The target is a Knr4/Smi1-like domain-containing protein from Bacillus, possibly a single domain of it.

Target sequence: MNLNFEYTFKQIKAEDIEIFERLNGLELPEDYKSFLLRDNGGKSNRRRFTTKDDVVTSSIMMFFPLSEETENNLQNSLNYYIKGNKLPSRLIPIGKDPADNIICMSIHGSDIGSVYHCHTYQIKNEAELEAKFIREIASSFTEFINKLSEK

Starting nanobody, numbered sequentially rather than by an antibody scheme: QVQLVESGGGLVQAGGSLRLSCAASERDSNILTMGWFRQAPGKEREFVAAILLEIDLADYADSVKGRFTISRDNNKNTISLQMNSLKPEDTAVYYCAASRGFLFRSDASYYSHWGQGTQVTVSS

This is the structural model for those sequences.
Amino acid sequence: MNLNFEYTFKQIKAEDIEIFERLNGLELPEDYKSFLLRDNGGKSNRRRFTTKDDVVTSSIMMFFPLSEETENNLQNSLNYYIKGNKLPSRLIPIGKDPADNIICMSIHGSDIGSVYHCHTYQIKNEAELEAKFIREIASSFTEFINKLSEK
Amino acid sequence: QVQLVESGGGLVQAGGSLRLSCAASERDSNILTMGWFRQAPGKEREFVAAILLEIDLADYADSVKGRFTISRDNNKNTISLQMNSLKPEDTAVYYCAASRGFLFRSDASYYSHWGQGTQVTVSS
């Protein structure tokens, strides 16, 4: 299911994604790479979600692009949250909500492709509480996109 | 702010070789790409070669592939451009450039730091 975007960033090529993967020593799920190639991040028309446990309802206000056009991009968010040890290392930030909480996707381990809402304020202050503040939204990026609503 | 200093330019006969070097004033771990551009009289500045430092990935302009080799010295803040089989059309001012960007681009606007340039003249 494709999203319509209010804005998106300069289009990229598969080679750009391959370089990003090599530079950071990671592999992205194929459905997410296809998304980036079609629409390189931005603000979609459908953005509302609820976590699977029904505890958090929020919106992805911006999908982080693979782009230099904004400071809110895949590389900067990876550096700050993952390389900065603020979120589990199996995750990659893919977007943010209105309160600057982070939507992440698993790229390593048994849950590759699963998408989470990450309450970054709590994690920053009490790292051992991450299990309470990282909540599953979807089991794949495709499922996540298909679950998004306007309201 | 890192400063870039080129060296190794000069006059050489066609078919000859030169090695350019570019030293950064100090190591900047946020610089991900370094490269070379050149500008001949009356022409626009053009891409020559670049290297993505962390993974040693190099890219070259079609006009220099097979003749020029870009390399990095891991123990120094220096990159080099080995220029073999030089032609009169290689005559230009060669500029070292650097970027903190993560997208590995060849357009000049991608590069935020520039050296002052070194003249290369290839006589026929």

All structures and changes in binding described here are computed predictions, not measurements.

The first step mutates the binder at E54→L/F102→L/Y110→H. F102, in CDR3, lies against the target's L66, S67, E68, N73 and Q75 and makes a backbone hydrogen bond to E68. E54, in CDR2, only grazes the target's L23, and Y110 its E68. The predicted effect is strongly negative, and the variant cannot be placed reliably. Losing the well-connected ring at 102 is a plausible cause, though the mutations are not tested separately.

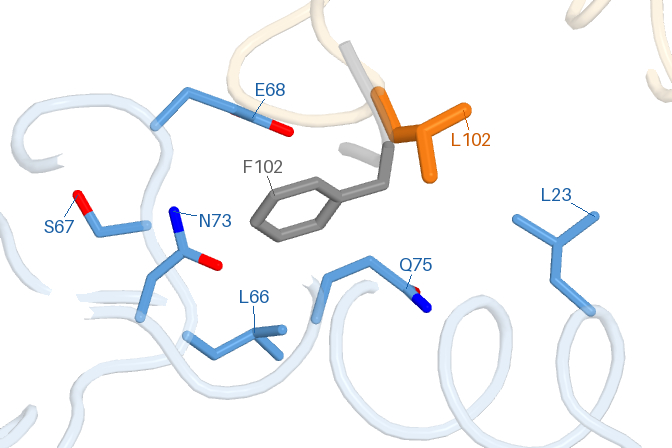
F102→L near the target's L66, E68 and Q75, with the old side chain gray, the new one orange and target residues blue. Each close-up shows one of several predicted models, with close polar atoms joined by dashes; the text follows the consensus of the predictions, so the two can differ.

Next comes L57→D/F102→Y/L103→E/Y110→T. Alongside F102 and Y110, this changes CDR2's L57, which rests on the target's I19, and CDR3's L103, which meets its L66 and E68. The result is expected to be a much weaker binder, with no dependable placement. Two leucines have become acids, which probably suit neither the hydrophobic I19 and L66 nor the acidic E68.

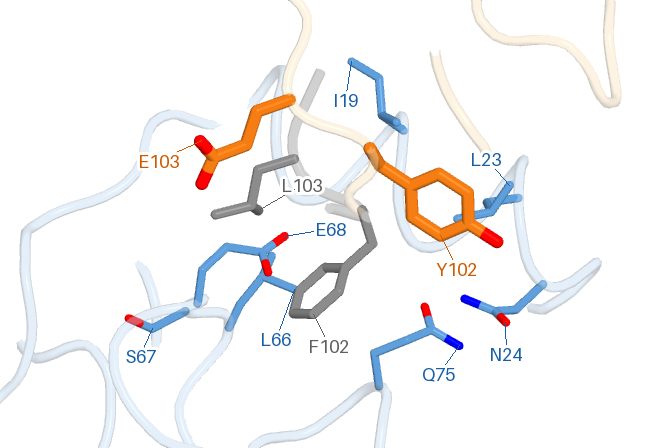
F102→Y/L103→E overlaid on the baseline pose, near the target's L66 and E68.

In I55→V/L103→I/F104→D/R105→Y, the binder's I55 starts against the target's R22, L103 against L66 and E68, and F104 against I19, while R105 forms a salt bridge with D16. The modelled interface deteriorates sharply, leaving the binding geometry uncertain. Replacing a ring with an acid while removing the salt bridge may make the binder a poor match for the helix carrying D16 and I19.

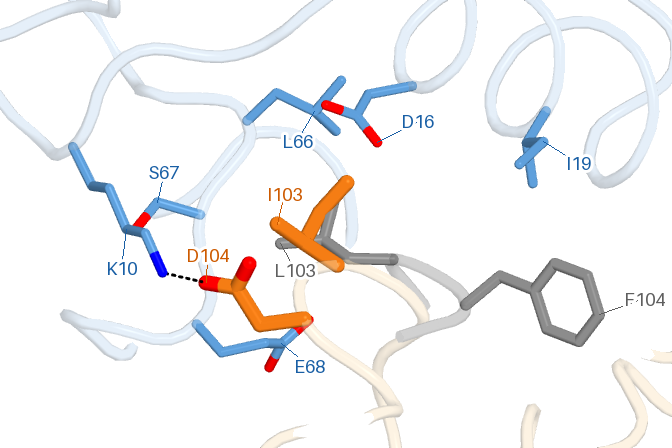
L103→I/F104→D near the target's D16, I19 and L66.

F102→T/L103→N/Y110→R alters the three CDR3 residues that touch the target's loop around E68. By the model, this variant is far less likely to bind, and it finds no settled position. Threonine and asparagine are smaller and more polar than the residues they replace, so they probably cover the target's L66 poorly.

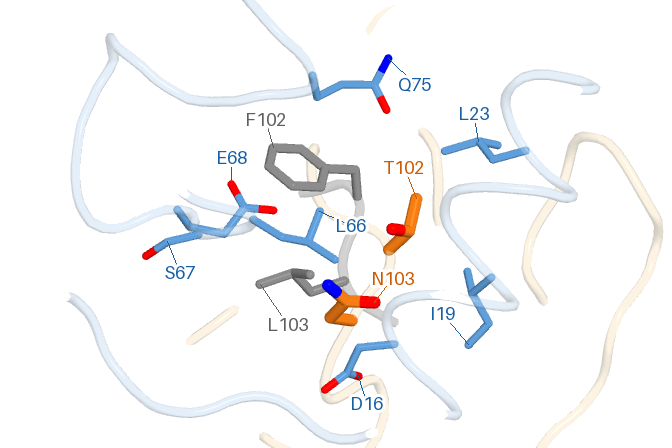
F102→T/L103→N overlaid on the baseline pose, near the target's L66 and E68.

The same binder positions, facing the same loop, now receive F102→M/L103→F/Y110→R. Again the predicted effect is strongly negative, without a trustworthy structure. Keeping 102 and 103 hydrophobic is not enough here. Shape may matter too, although the arginine shared with the previous step could also be responsible.

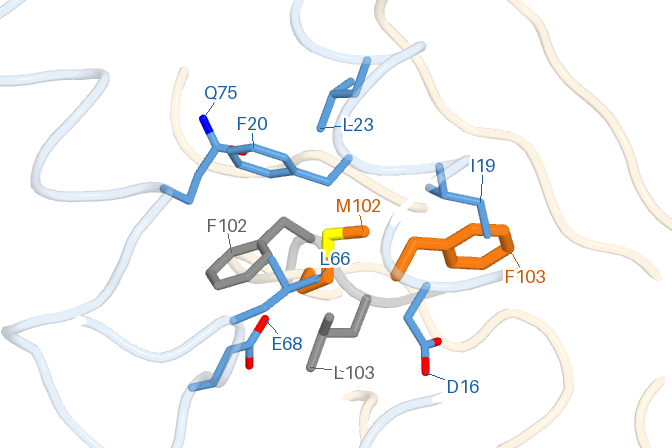
F102→M/L103→F near the target's I19, L23 and L66.

L57→E/G101→H/F102→N/L103→W changes the binder's contact with the target's I19, the pair lying on L66, and a glycine that brushes E68. A much weaker binder is expected, and its orientation is unresolved. An acid beside I19, the missing ring at 102 and added bulk on both sides of it could each contribute.

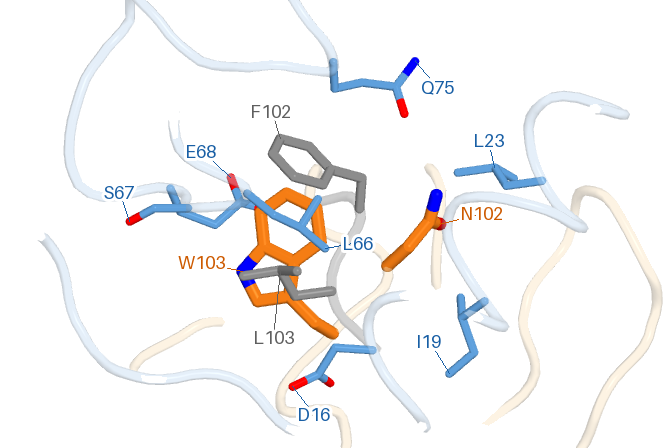
F102→N/L103→W overlaid on the baseline pose, near the target's L66 and E68.

With L52→R/E54→I/L103→F/F104→R, two CDR2 residues in faint contact with the target's I19 and L23 change together with L103, on L66 and E68, and F104, on I19. The modelled interface deteriorates badly and no convincing complex emerges. Both arginines replace hydrophobic neighbours of I19, a spot that probably accommodates charge poorly.

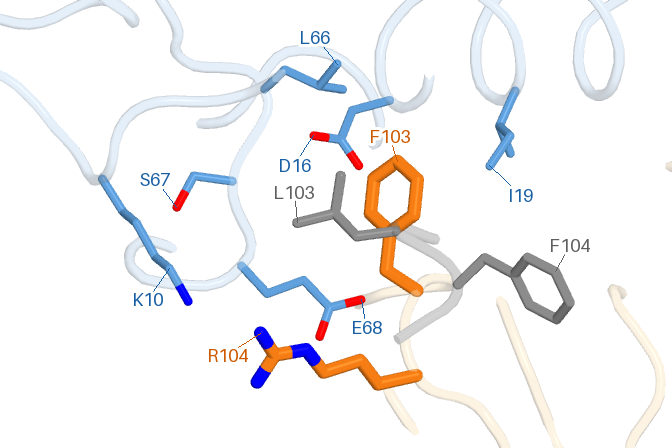
L103→F/F104→R near the target's D16, I19 and L66.

The next step is L32→Q/L57→Y/F102→Y. The binder's L32, in CDR1, has no lasting contact, L57 touches the target's I19, and F102 lies along the loop from L66 to E68. This variant is expected to be a stronger binder and becomes the baseline. Q32 stays clear of the target, and Y57 reaches E15 as well as I19. Y102 keeps the backbone hydrogen bond to E68 but now rests on I19 and L23. Elsewhere in the binder, L52 settles against I19, F104 moves from I19 to the target's K10, and D107 forms a salt bridge with K10.

The gain may come from better coverage of the hydrophobic helix face. F102→Y also appeared in the second step, so that loss probably reflects the mutations accompanying it.

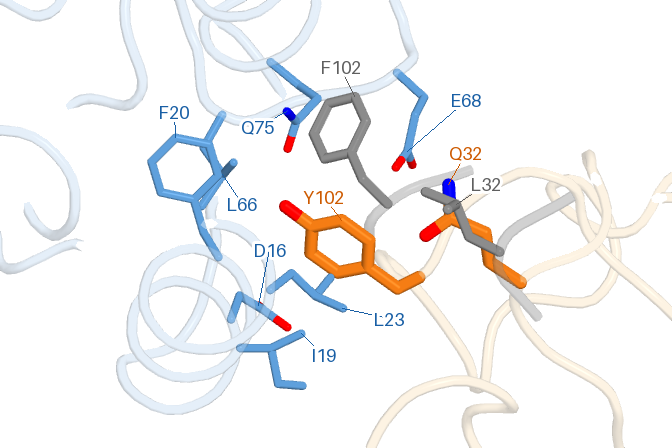
L32→Q/F102→Y, with the target's I19, L23 and E68 among the residues drawn.

R100→T/F104→H/D107→E/Y110→V lies entirely within CDR3. R100 has no steady partner, F104 leans on the target's K10, D107 pairs with that lysine, and Y110 now touches K10 and E69. The predicted effect is positive, and all four mutations are carried forward. H104 and E107 preserve the contact and the salt bridge with K10, while T100 and V110 make no persistent contact. The longer acid may reach the lysine more comfortably, but the contacts do not clearly explain the gain.

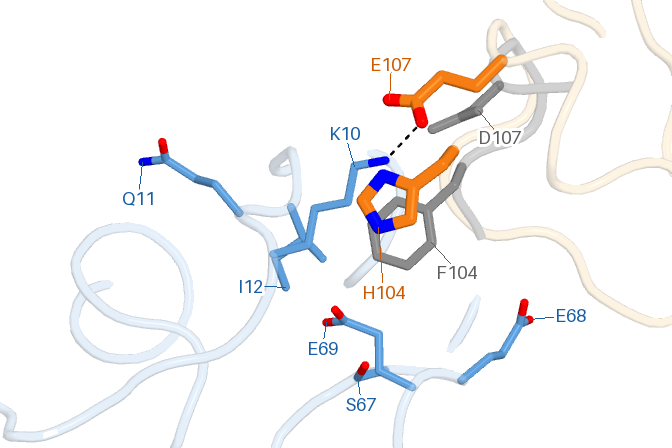
F104→H/D107→E near the target's K10, Q11 and I12.

On this baseline comes I55→A/D56→V/G101→L/L103→Q. The binder's I55 spans the target's I19, R22 and L23, and L103 sits among D16, L66, S67 and E68. D56 and G101 merely skim R22 and E68, respectively. The variant is much less likely to bind, by the model, which cannot settle on a placement. Shortening 55 and making 103 polar probably weakens hydrophobic contact on both the helix and the loop.

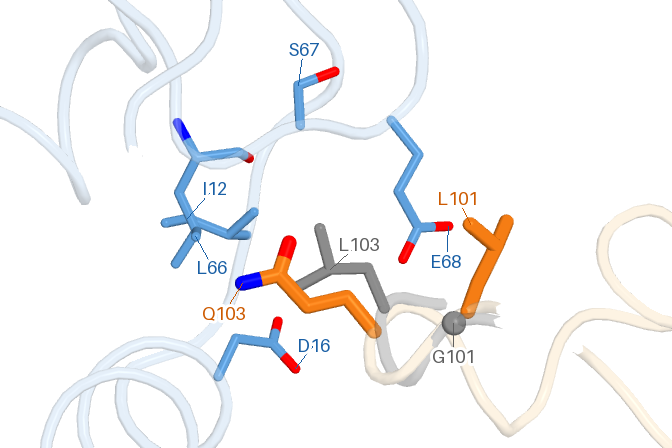
G101→L/L103→Q overlaid on the baseline pose, near the target's D16, L66 and E68.

L52→Q/I55→L/Y57→V/Y102→S replaces four binder residues that all touch the target's I19, with Y102 also covering F20 and L23. The predicted effect is large and negative, and the complex is poorly defined. With both tyrosine rings gone and 52 made polar, much of that hydrophobic patch is presumably left uncovered.

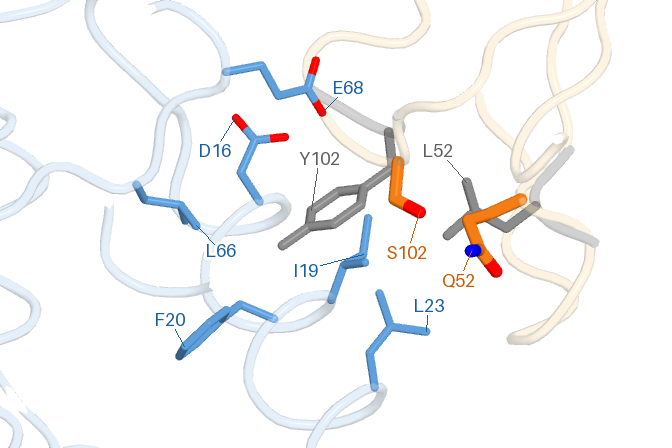
L52→Q/Y102→S overlaid on the baseline pose, near the target's I19, F20 and L23.

D56→M/Y102→I/L103→S/R105→G changes the binder's light touch on R22, its ring on I19, F20 and L23, its leucine beside L66, and its salt bridge to D16. The modelled interface deteriorates severely, with no reliable arrangement of the two chains. Smaller side chains at 102 and 103 may leave gaps, and a glycine could loosen CDR3.

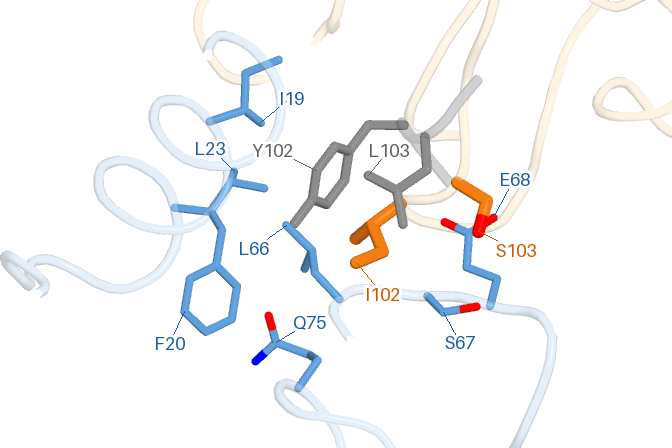
Y102→I/L103→S overlaid on the baseline pose, near the target's I19, L23 and L66.

In T33→A/L52→I/D56→G/R105→I, the binder's T33, in CDR1, has no regular contact. L52 rests on the target's I19, D56 grazes R22, and R105 pairs with D16. By the model, this design is more likely to bind, and it becomes the baseline. I52 stays on I19, I105 just reaches it, and A33 and G56 have no steady partners. The binder's Y57 gains contact with E18 and R22. Y102 trades its backbone hydrogen bond to E68 for a hydrogen bond to Q75, and L103 also leaves E68.

The D16 salt bridge is therefore dispensable in this setting. Glycine at 56 may let CDR2 fit closer to the helix, though no mutation can be credited alone.

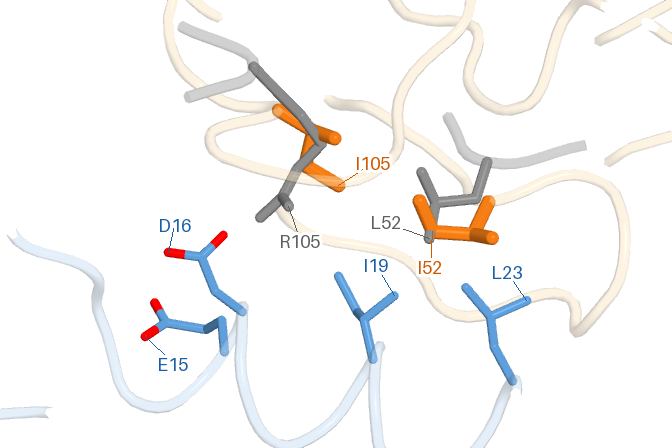
L52→I/R105→I near the target's D16, I19 and L23.

Next is I55→V/G101→Y/H104→I. The binder's I55 touches the target's R22 and L23, and G101 brushes E68. H104 lies against K10 and I12, with a backbone hydrogen bond to D16. The variant is expected to be a far weaker binder. V55 keeps L23 but loses R22, I104 keeps K10 and the hydrogen bond but loses I12, and Y101 presses against E68. The new contact apparently fails to offset the lost ones, and replacing glycine may itself strain the loop.

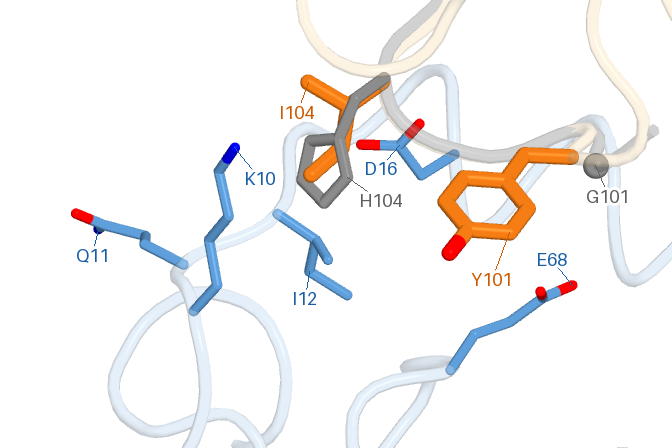
G101→Y/H104→I near the target's K10, I12 and E68.

I55→M/L103→Y/H104→D revisits the binder's contacts with R22 and L23 and with K10 and I12, and changes the leucine lying among the target's D16, L66 and S67. The predicted effect is heavily negative, with no credible placement. Aspartate at 104 might attract K10, but it would also sit near the acidic D16, and tyrosine may be too large for the space at 103.

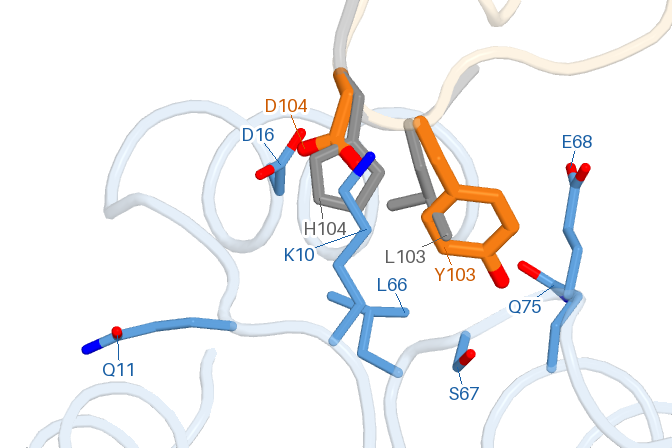
L103→Y/H104→D overlaid on the baseline pose, near the target's K10, D16 and L66.

I55→N/Y57→S/Y102→M/L103→I replaces three binder residues covering the target's helix from E18 to L23, plus the leucine beside L66. The model makes binding far less likely and leaves the geometry in doubt. The likely costs are a smaller, more polar CDR2 surface and the loss of the tyrosine hydroxyl at 102, since methionine cannot offer an equivalent hydrogen bond to Q75.

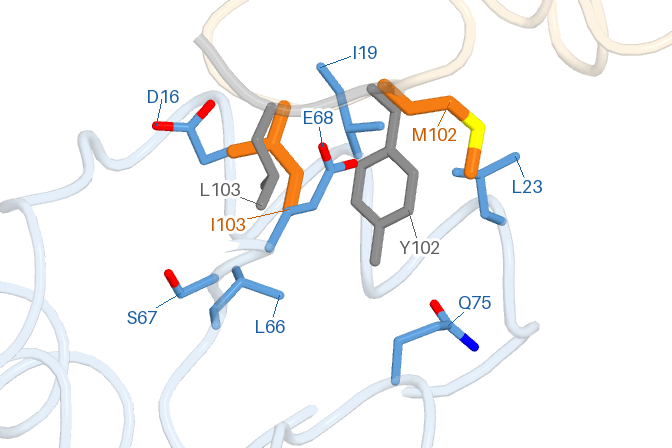
Y102→M/L103→I overlaid on the baseline pose, near the target's I19, L66 and Q75.

In Y57→W/Y102→H/S106→N, the binder's Y57 starts on the target's E18, I19 and R22. Y102 covers I19, F20 and L23 and bonds to Q75, while S106 grazes K13. The modelled interface deteriorates markedly. W57 touches E15 and I19 but gives up E18 and R22. H102 keeps I19 and L23 but loses F20 and Q75, and its backbone bond to E68 returns, as does L103's contact there. N106 still only grazes K13. Aromatic character alone seems insufficient, and tyrosine's size and hydroxyl may both matter.

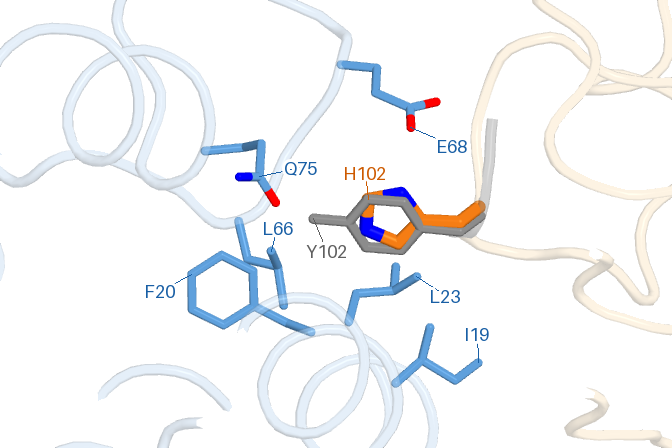
Y102→H near the target's F20, E68 and Q75.

Y57→P/G101→R/Y102→F/L103→H changes both binder tyrosines on the target's I19, the glycine near E68 and the leucine beside L66. A much weaker binder is expected, with no well-defined complex. Proline may distort CDR2, and phenylalanine lacks a hydroxyl for Q75, but the other mutations could matter as much.

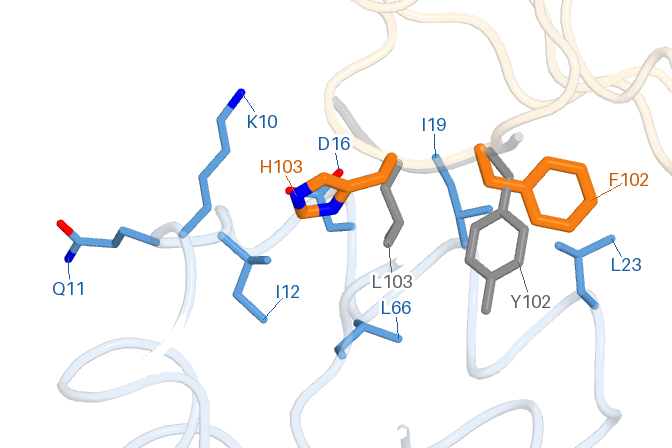
Y102→F/L103→H overlaid on the baseline pose, near the target's I19, L23 and L66.

The best design overall combines L32→Q/L57→Y/F102→Y, R100→T/F104→H/D107→E/Y110→V and T33→A/L52→I/D56→G/R105→I. It is expected to be a much stronger binder than the starting nanobody, and its interface is modelled with confidence.

Its sequence is: QVQLVESGGGLVQAGGSLRLSCAASERDSNIQAMGWFRQAPGKEREFVAAIILEIGYADYADSVKGRFTISRDNNKNTISLQMNSLKPEDTAVYYCAASTGYLHISEASVYSHWGQGTQVTVSS

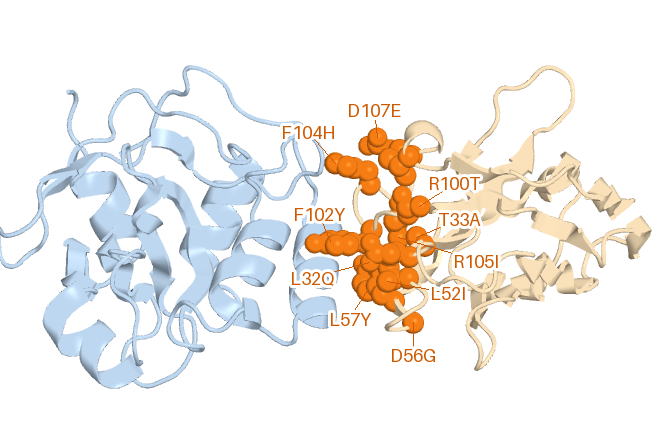
The whole final complex, with the target pale blue, the binder pale orange and side chains that differ from the start as orange spheres.

The predictions favor a binder that covers the target's hydrophobic I19, F20 and L23 with well-fitted side chains. In CDR2, that means leucine or isoleucine at 52 for I19, isoleucine at 55 for R22 and L23, and tyrosine at 57 across E18, I19 and R22. In CDR3, it means tyrosine at 102, covering the patch and bonding to Q75, and leucine at 103 beside D16, L66 and S67. At the edge, histidine at 104 meets K10 and I12 and bonds to D16 through its backbone, while an acid at 107 pairs with K10. The binder's E54 also touches L23, and its D59 remains close to the like-charged E15, a possible repulsion that is untested.

The predictions disfavor charged or small polar residues on the hydrophobic patch, acids at 104 and bulk in place of G101. Every variant that changes I55 or L103 is predicted to be much weaker, even with conservative replacements. Because mutations always come in groups, these preferences are inferences from combinations, and none is established for a single position.